Side-chain changes in a nanobody designed against a bacterial toxin

The target is a bacterial toxin, or possibly one domain of it.

Target sequence: MKDIRWNTEKNQKLIDERGISFENIVDYLERGEILEVFDHPNQDKYKAQKVFSIQITDYVYLVPFVETESEIFLKTIIPSRQATKKHRGGK

Starting nanobody, numbered sequentially like the target: QVQLVESGGGLVQAGGSLRLSCAASGYTDSIDKMGWFRQAPGKEREGVAAMTEVNGRALYADSVKGRFTISRDKGKNTVYLQMDSLKPEDTATYYCAAEVLTPGLEFEKQWGQGTQVTVSS

This is the structural model for those sequences.
Amino acid sequence: MKDIRWNTEKNQKLIDERGISFENIVDYLERGEILEVFDHPNQDKYKAQKVFSIQITDYVYLVPFVETESEIFLKTIIPSRQATKKHRGGK
Amino acid sequence: QVQLVESGGGLVQAGGSLRLSCAASGYTDSIDKMGWFRQAPGKEREGVAAMTEVNGRALYADSVKGRFTISRDKGKNTVYLQMDSLKPEDTATYYCAAEVLTPGLEFEKQWGQGTQVTVSS
């Protein structure tokens, strides 16, 4: 696995507001527990960004990231009710 | 598009209580957070209380802590603001707001029409 990095202040805001951290995301990435990877839908603003889709407990999170040769930089963690319903509806 | 409809405003004596409701409809799966803002005449609109959808965490402005309580009706996309121990300075138009996730993975704010709360001394 490439090195995984993030902005420390953003991580603290995510913990404070949403109760989820980039460390939580890393646990899932290292286990290969990824539902899908897709290009960021707003390529005009977020060129070359991709998005992990990850289920954590009962909820699906979208995690935009930038990948270089040596590292993955995680940008934010977005809970998605729509993605959660789509994942559940597939069962 | 999310549509927000507030209700429950009115005239009340200082020390009294009111309960506001906000029902969301439309693309409610896009809602990340719902809450309440208020605006008194000649003042800027200010946040009052908010509730994050994913975990139900509530946040409050310092001026209303201990007096106001935000809650939600699970499964109905409705939030409530219980306002107790009302003061004349709570007089304002109260707006329901939702932060919604766009298809471009950005957050936008959607507003209700507002409901008037008037607290007489």

Every structure and every effect on binding described here comes from computation, and none has been measured.

The first mutant changes Leu101 to Phe in the nanobody's CDR3, where the leucine rests against target Ile78. Predicted affinity is lower than for the starting sequence, which remains the working design. The ring reaches the toxin's Pro79 as well as Ile78, and nanobody Arg57 settles against target Asp16, but framework Asn77 loses its hydrogen bond to target Arg81. The site may suit the shape of leucine better than that of a broad ring.

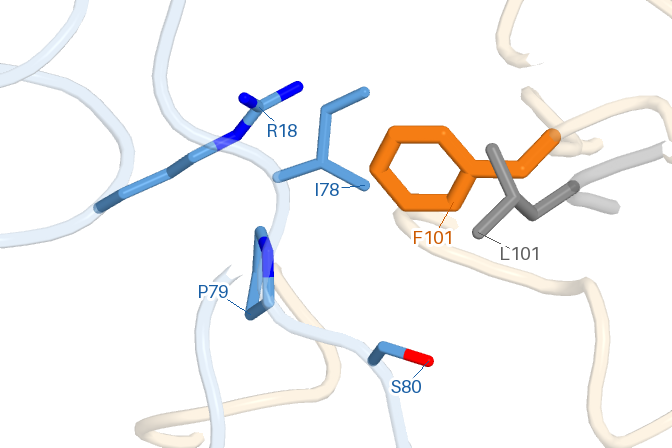
Leu101 to Phe near target Arg18, Ile78, Pro79 and Ser80, with the old side chain gray, the new one orange and the target's residues blue. In every panel, a dashed line is a polar contact in that particular model; the text follows the consensus of the predictions, so the two can differ.

Next, Glu106 is changed to Pro. This CDR3 glutamate forms a salt bridge with the toxin's Lys45, and both hydrogen bonds to and lies against its Tyr46. The change is expected to hurt greatly and is dropped. The mutant cannot be placed reliably on the toxin, so its contacts are unknown. Proline lacks the carboxylate and also constrains the backbone, and either could be responsible.

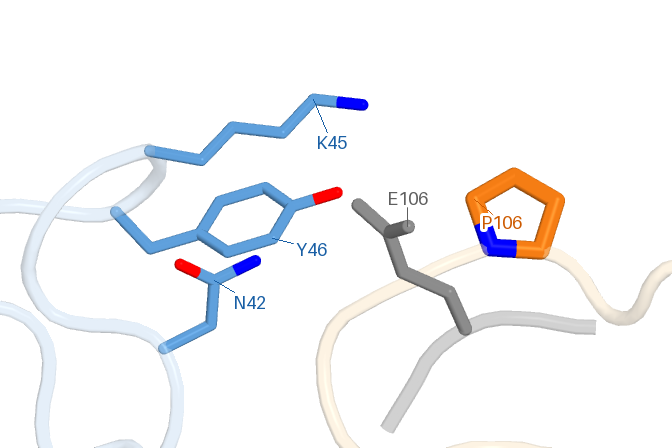
Glu106 to Pro, laid onto the earlier design's pose, with target Asn42, Lys45 and Tyr46.

Gly104, which only grazes target His40, Pro41, Asn42 and Tyr46 from CDR3, is changed to Phe. The score is essentially unchanged, and glycine stays. The ring lies against Pro41 and Asn42, while nanobody Glu106 loses its hydrogen bond to Tyr46. There seems to be room for a large side chain, with the gain perhaps offset by the loss.

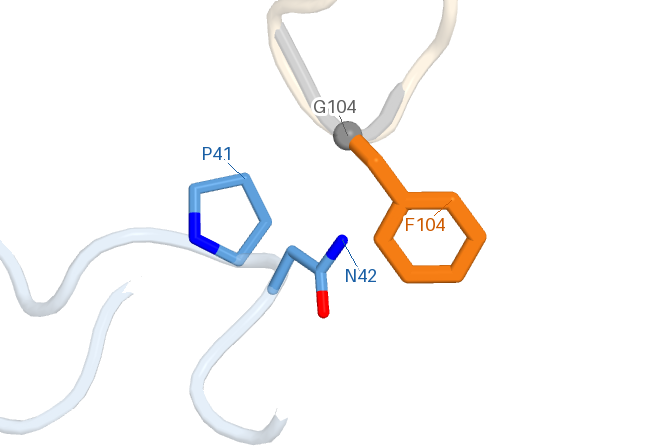
Gly104 to Phe beside target Pro41 and Asn42.

Another mutant combines Ile31 to Val, Gly104 to Asn and Leu105 to Val. Ile31, in CDR1, brushes target Arg81, Gly104 skirts the toxin loop around Pro41, and Leu105 sits against target His40, Pro41 and Val51. The mutant is inferior by the score and is set aside. Val31 and Asn104 remain marginal contacts. Val105 hydrogen bonds through its backbone to His40 and meets Pro41 and Leu62 in the toxin, but no longer Val51. Nanobody Glu106 exchanges its bonds to target Lys45 and Tyr46 for one to Asn42, and nanobody Thr28 loses its backbone hydrogen bond to Arg81. The displaced glutamate is a plausible cause, though no individual change can be blamed.

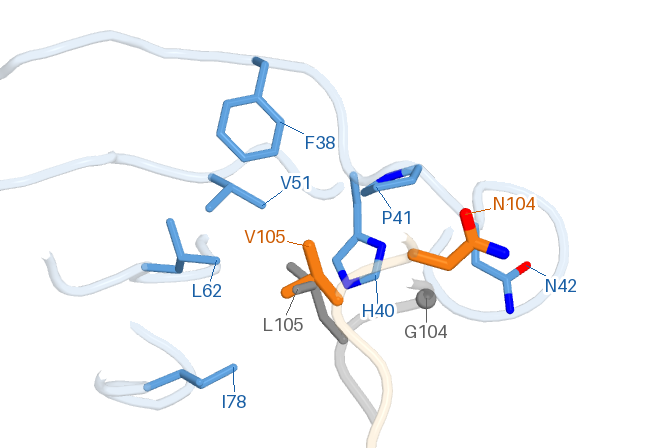
Leu105 to Val and Gly104 to Asn, with target Phe38, His40, Pro41, Asn42, Val51, Leu62 and Ile78.

In CDR2, Thr52 is changed to Ile. The threonine makes only slight contact with target Glu17. Predicted affinity is higher, and this mutant becomes the working design. Isoleucine lightly touches both Glu17 and Arg18 of the toxin, while nanobody Thr28 and Asn77 lose their hydrogen bonds to Arg81. These contacts do not readily explain the gain, but a larger nonpolar group may suit the hydrocarbon stems of the charged target residues.

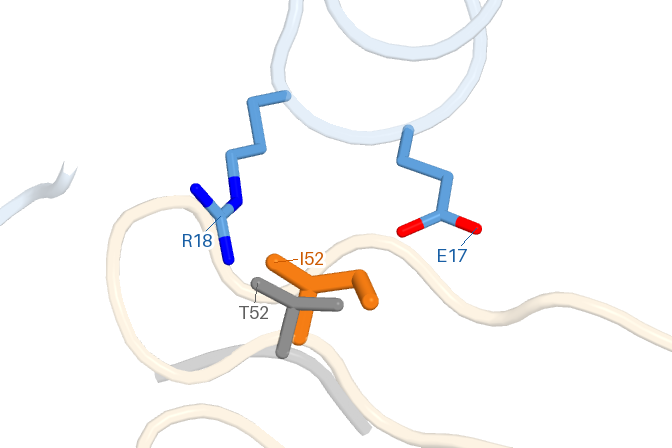
Thr52 to Ile beside target Glu17 and Arg18.

On this background, Lys33 to Asn in CDR1 is combined with Arg57 to Ala and Leu59 to Met in CDR2. Lys33 forms a salt bridge with target Glu17, Arg57 hydrogen bonds to the toxin backbone at Ile15 and Asp16, and Leu59 leans on Glu17. The combination is expected to help, and all three changes enter the working design. Asn33 hydrogen bonds to the backbone of Glu17, Ala57 has no consistent partner, and Met59 just reaches target Asp16.

The effects spread further. Nanobody Thr28 regains its bond to target Arg81, and nanobody Asp29 trades a salt bridge with Arg81 for packing and a backbone hydrogen bond with target Gln82. Nanobody Asp32 and Asn55 lose their polar links to target Arg18. Removing long, charged side chains may let CDR1 sit more favorably, but the credit cannot be divided among the changes.

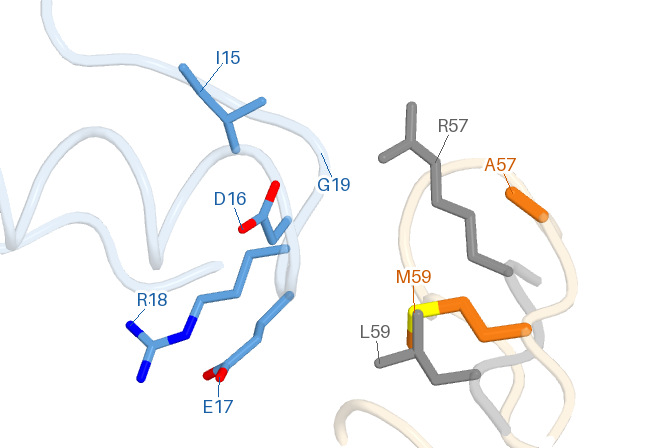
Arg57 to Ala and Leu59 to Met, with target Ile15, Asp16, Glu17, Arg18 and Gly19.

The following mutant carries Thr28 to Val, Leu101 to Tyr and Phe107 to Met. Thr28 bonds through its backbone to target Arg81, Leu101 contacts target Ile78, and Phe107, also in CDR3, lies against target Arg18 and Ile78. Predicted affinity is far lower, and none of these changes is kept. Val28 preserves the backbone bond, and Tyr101 meets Arg18 and Ile78 and hydrogen bonds to the arginine, but Met107 has no lasting hold on the toxin. Nanobody Asp32 recovers its salt bridge to Arg18 and meets target Pro79, and nanobody Leu105 reaches Ile78. Losing the ring at 107 may outweigh these gains, although this mutant does not isolate it.

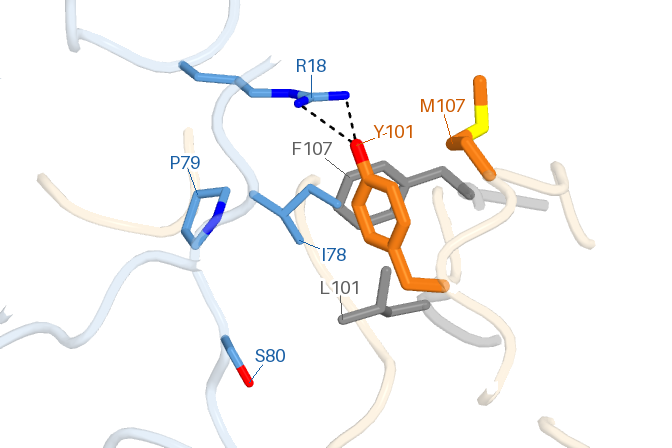
Leu101 to Tyr and Phe107 to Met, with target Arg18, Ile78, Pro79 and Ser80.

Phe107 to Ile is then made alone, replacing the ring that contacts target Arg18 and Ile78. The mutant is markedly inferior by the score, so phenylalanine stays. Isoleucine merely grazes Arg18, and the return of the salt bridge from nanobody Asp32 to that arginine does not compensate. A flat aromatic face probably covers the arginine and the neighboring hydrophobic surface better than an aliphatic side chain can.

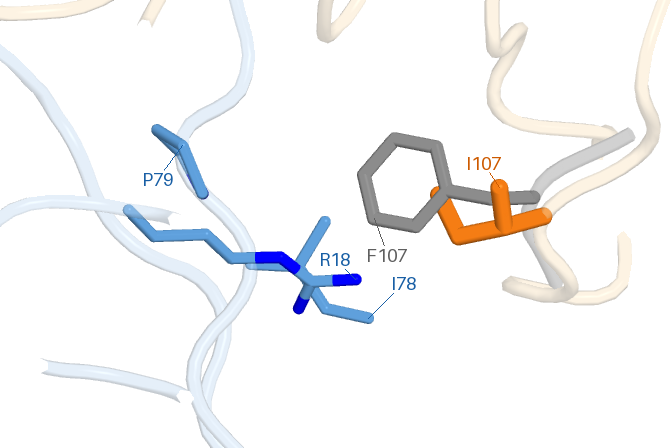
Phe107 to Ile near target Arg18, Ile78 and Pro79.

Gly104, still loosely adjacent to target His40, Pro41, Asn42 and Tyr46, is changed to Pro. This is expected to hurt badly and is not adopted. Proline rests against Pro41 and Asn42, much as phenylalanine does, so the contacts do not account for the difference. Since the bulkier residue is tolerated, proline's restriction of the CDR3 backbone is the likelier cause.

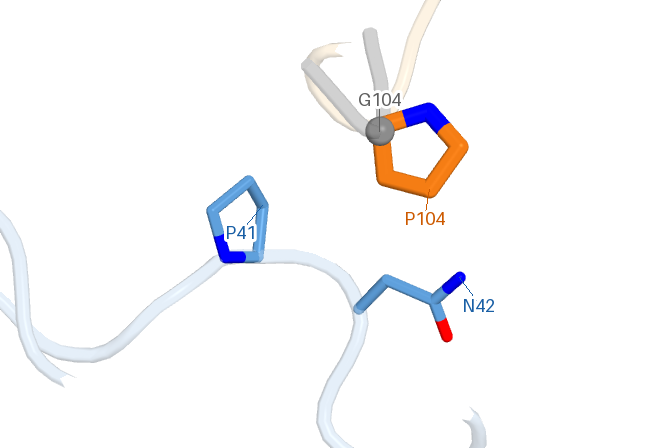
Gly104 to Pro beside target Pro41 and Asn42.

The change Ile52 to Thr restores the original residue at a position that now packs firmly against target Glu17 and Arg18. Predicted affinity is much lower, and the working design keeps isoleucine. Threonine only skims Glu17, and nanobody Asn33 loses its hydrogen bond to that residue's backbone. Isoleucine thus appears both to cover this surface and to help hold Asn33 in place.

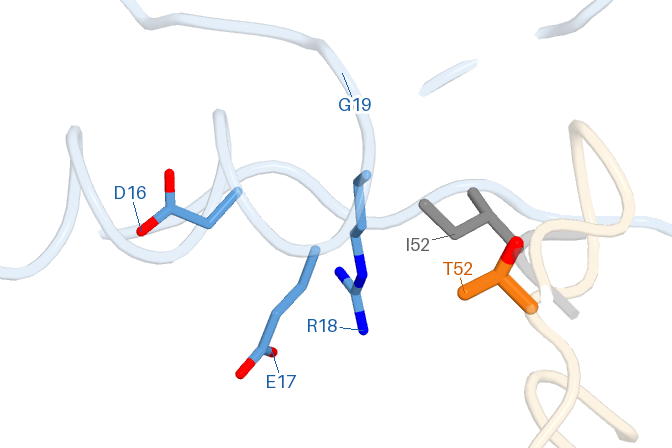
Ile52 to Thr, with target Asp16, Glu17, Arg18 and Gly19.

Ile52 to Gln replaces the same side chain on target Glu17 and Arg18 with a longer, polar one. By the score the mutant is far inferior, and it is discarded. Glutamine keeps the packing and adds hydrogen bonds to the toxin backbone at Asp16 and Glu17, yet the bond from nanobody Asn33 again disappears. Contact alone seems insufficient here. A nonpolar side chain may do better because it leaves the Glu17 backbone free for Asn33.

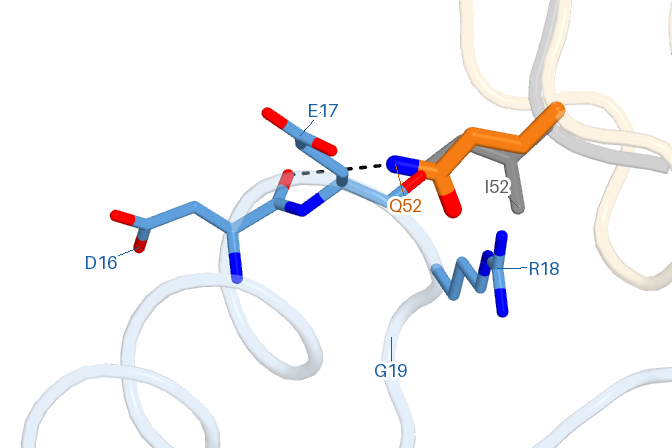
Ile52 to Gln, with target Asp16, Glu17, Arg18 and Gly19.

In CDR1, Asp32 is changed to Ser. In the working design the aspartate has no salt bridge and only faint contact with target Pro79 and Arg81. The change is expected to help and is carried forward. Serine just brushes Pro79 and forms no new bond. The benefit may come from removing a carboxylate that is partly shielded from water without a firm partner.

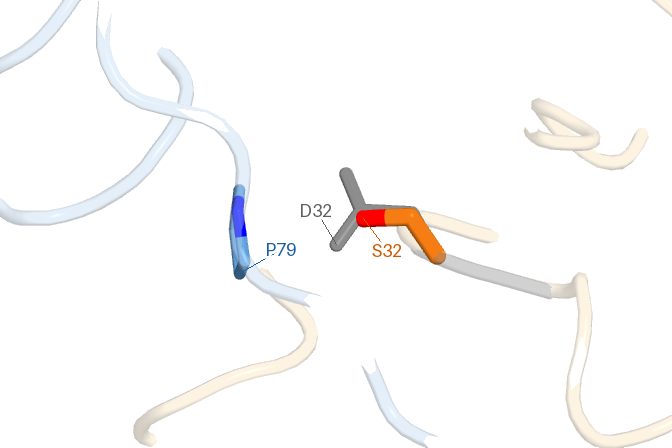
Asp32 to Ser beside target Pro79.

With Ser32 in place, Phe107 to Ile is made again, the ring still lying on target Arg18 and Ile78. Predicted affinity is far lower, and the change is rejected. Isoleucine scarcely reaches either residue, and nanobody Asn33 and Ile52 lose their hydrogen bond and packing, respectively, at target Glu17. The ring may therefore also steady the adjoining part of the interface.

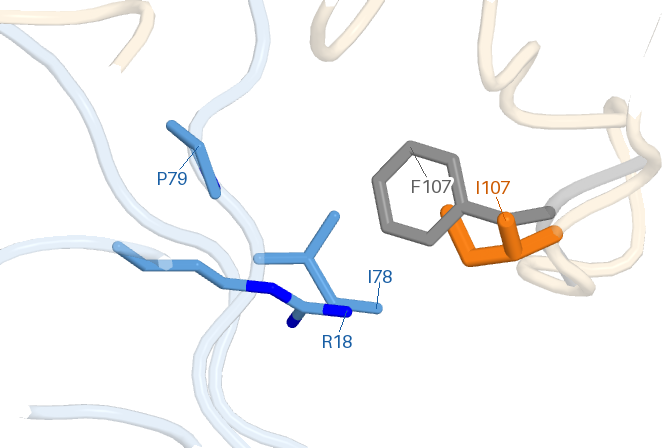
Phe107 to Ile on the Ser32 background, near target Arg18, Ile78 and Pro79.

Phe107 to Leu offers target Arg18 and Ile78 a differently branched side chain in place of the ring. It is expected to hurt severely, leaving the working design as it is. Leucine makes only glancing contact with both. Nanobody Met59 comes to rest on target Glu17, but nanobody Asn33 loses its bond there. Hydrophobicity without the ring's size and shape appears inadequate.

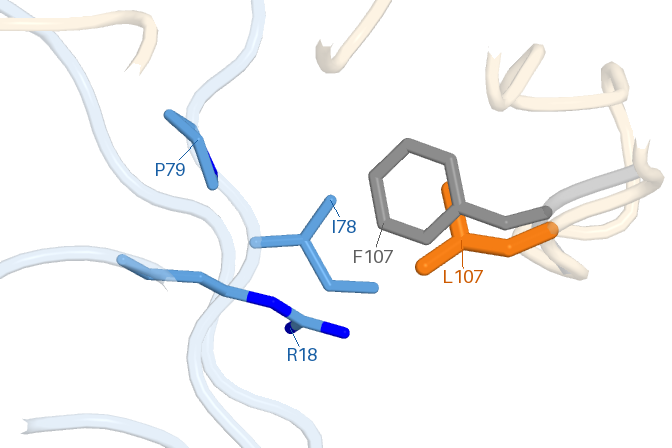
Phe107 to Leu near target Arg18, Ile78 and Pro79.

Pro103, a CDR3 residue that hardly touches target Pro41, is changed to Arg. The two designs are about level by the score, and proline is retained. Arginine is just as peripheral, which suggests that this side chain mostly faces solvent.

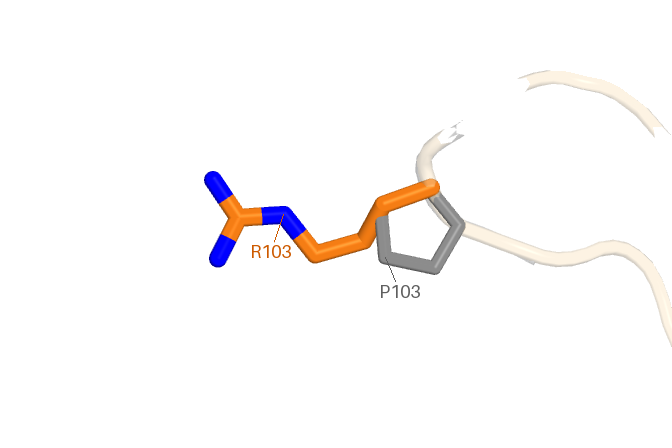
Pro103 to Arg, with no target residue close enough to be drawn.

Asn33, which hydrogen bonds to the backbone of target Glu17, is changed to Asp. Predicted affinity is sharply lower, so asparagine stays. Aspartate loses the bond and barely meets Glu17. Although similar in shape, it lacks the amide hydrogen bond donor and brings a negative charge near the glutamate, and both differences probably count against it.

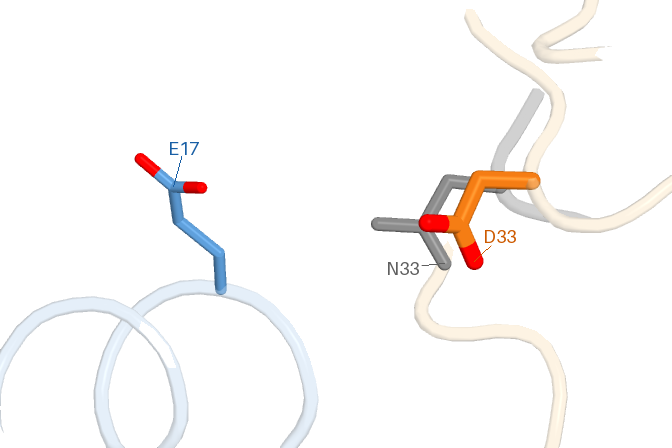
Asn33 to Asp beside target Glu17.

Leu101, still against target Ile78, is changed to Met. The mutant is strongly inferior by the score and is not kept. Methionine preserves the Ile78 contact, but nanobody Asn33 loses its bond to target Glu17 and nanobody Leu105 comes away from target Leu62. Taken with the phenylalanine result, this suggests that leucine's compact, branched shape helps position the rest of the binding surface.

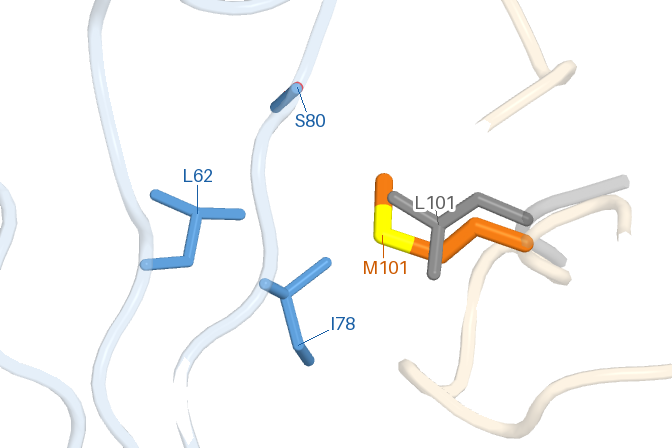
Leu101 to Met near target Leu62, Ile78 and Ser80.

The best design overall carries Asp32 to Ser, Lys33 to Asn, Thr52 to Ile, Arg57 to Ala and Leu59 to Met. Its predicted affinity is far higher than that of the starting nanobody, and its interface is modelled with confidence.

Final sequence: QVQLVESGGGLVQAGGSLRLSCAASGYTDSISNMGWFRQAPGKEREGVAAMIEVNGAAMYADSVKGRFTISRDKGKNTVYLQMDSLKPEDTATYYCAAEVLTPGLEFEKQWGQGTQVTVSS

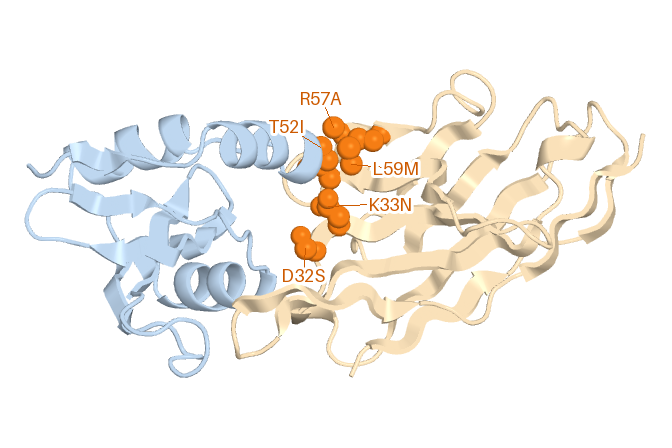
The whole final complex, with the target pale blue, the nanobody pale orange and the side chains that differ from the start shown as orange spheres.

The predictions favor a binder that closely covers the toxin's Glu17, Arg18 and Ile78. In this nanobody that means an aromatic ring at 107, leucine at 101, nonpolar isoleucine at 52 and a neutral amide at 33 bonding to the Glu17 backbone. They also favor small, uncharged serine over aspartate at 32, and retaining Glu106 opposite target Lys45 and Tyr46. Ala57 and Met59 are supported only as part of a combination.

Other modelled contacts are not tested in isolation. Nanobody Leu105 fits against target His40, Pro41, Val51 and Leu62, and nanobody Val54 against target Tyr59, Tyr61 and Pro79. The binder's acidic Glu53 and Asp29 pair with the toxin's Arg81 and Lys85, respectively. Arg81 also draws hydrogen bonds from CDR1 and the framework, despite the like charge of nanobody Arg72 nearby.

The predictions disfavor proline at binder positions 104 and 106, aliphatic residues at 107, phenylalanine or methionine at 101, polar residues at 52 and a negative charge at 33. Arginine at 103 and phenylalanine at 104 offer no expected gain. Added contacts often accompany lower predicted affinity here, so a change is best judged together with its effect on the neighboring interactions.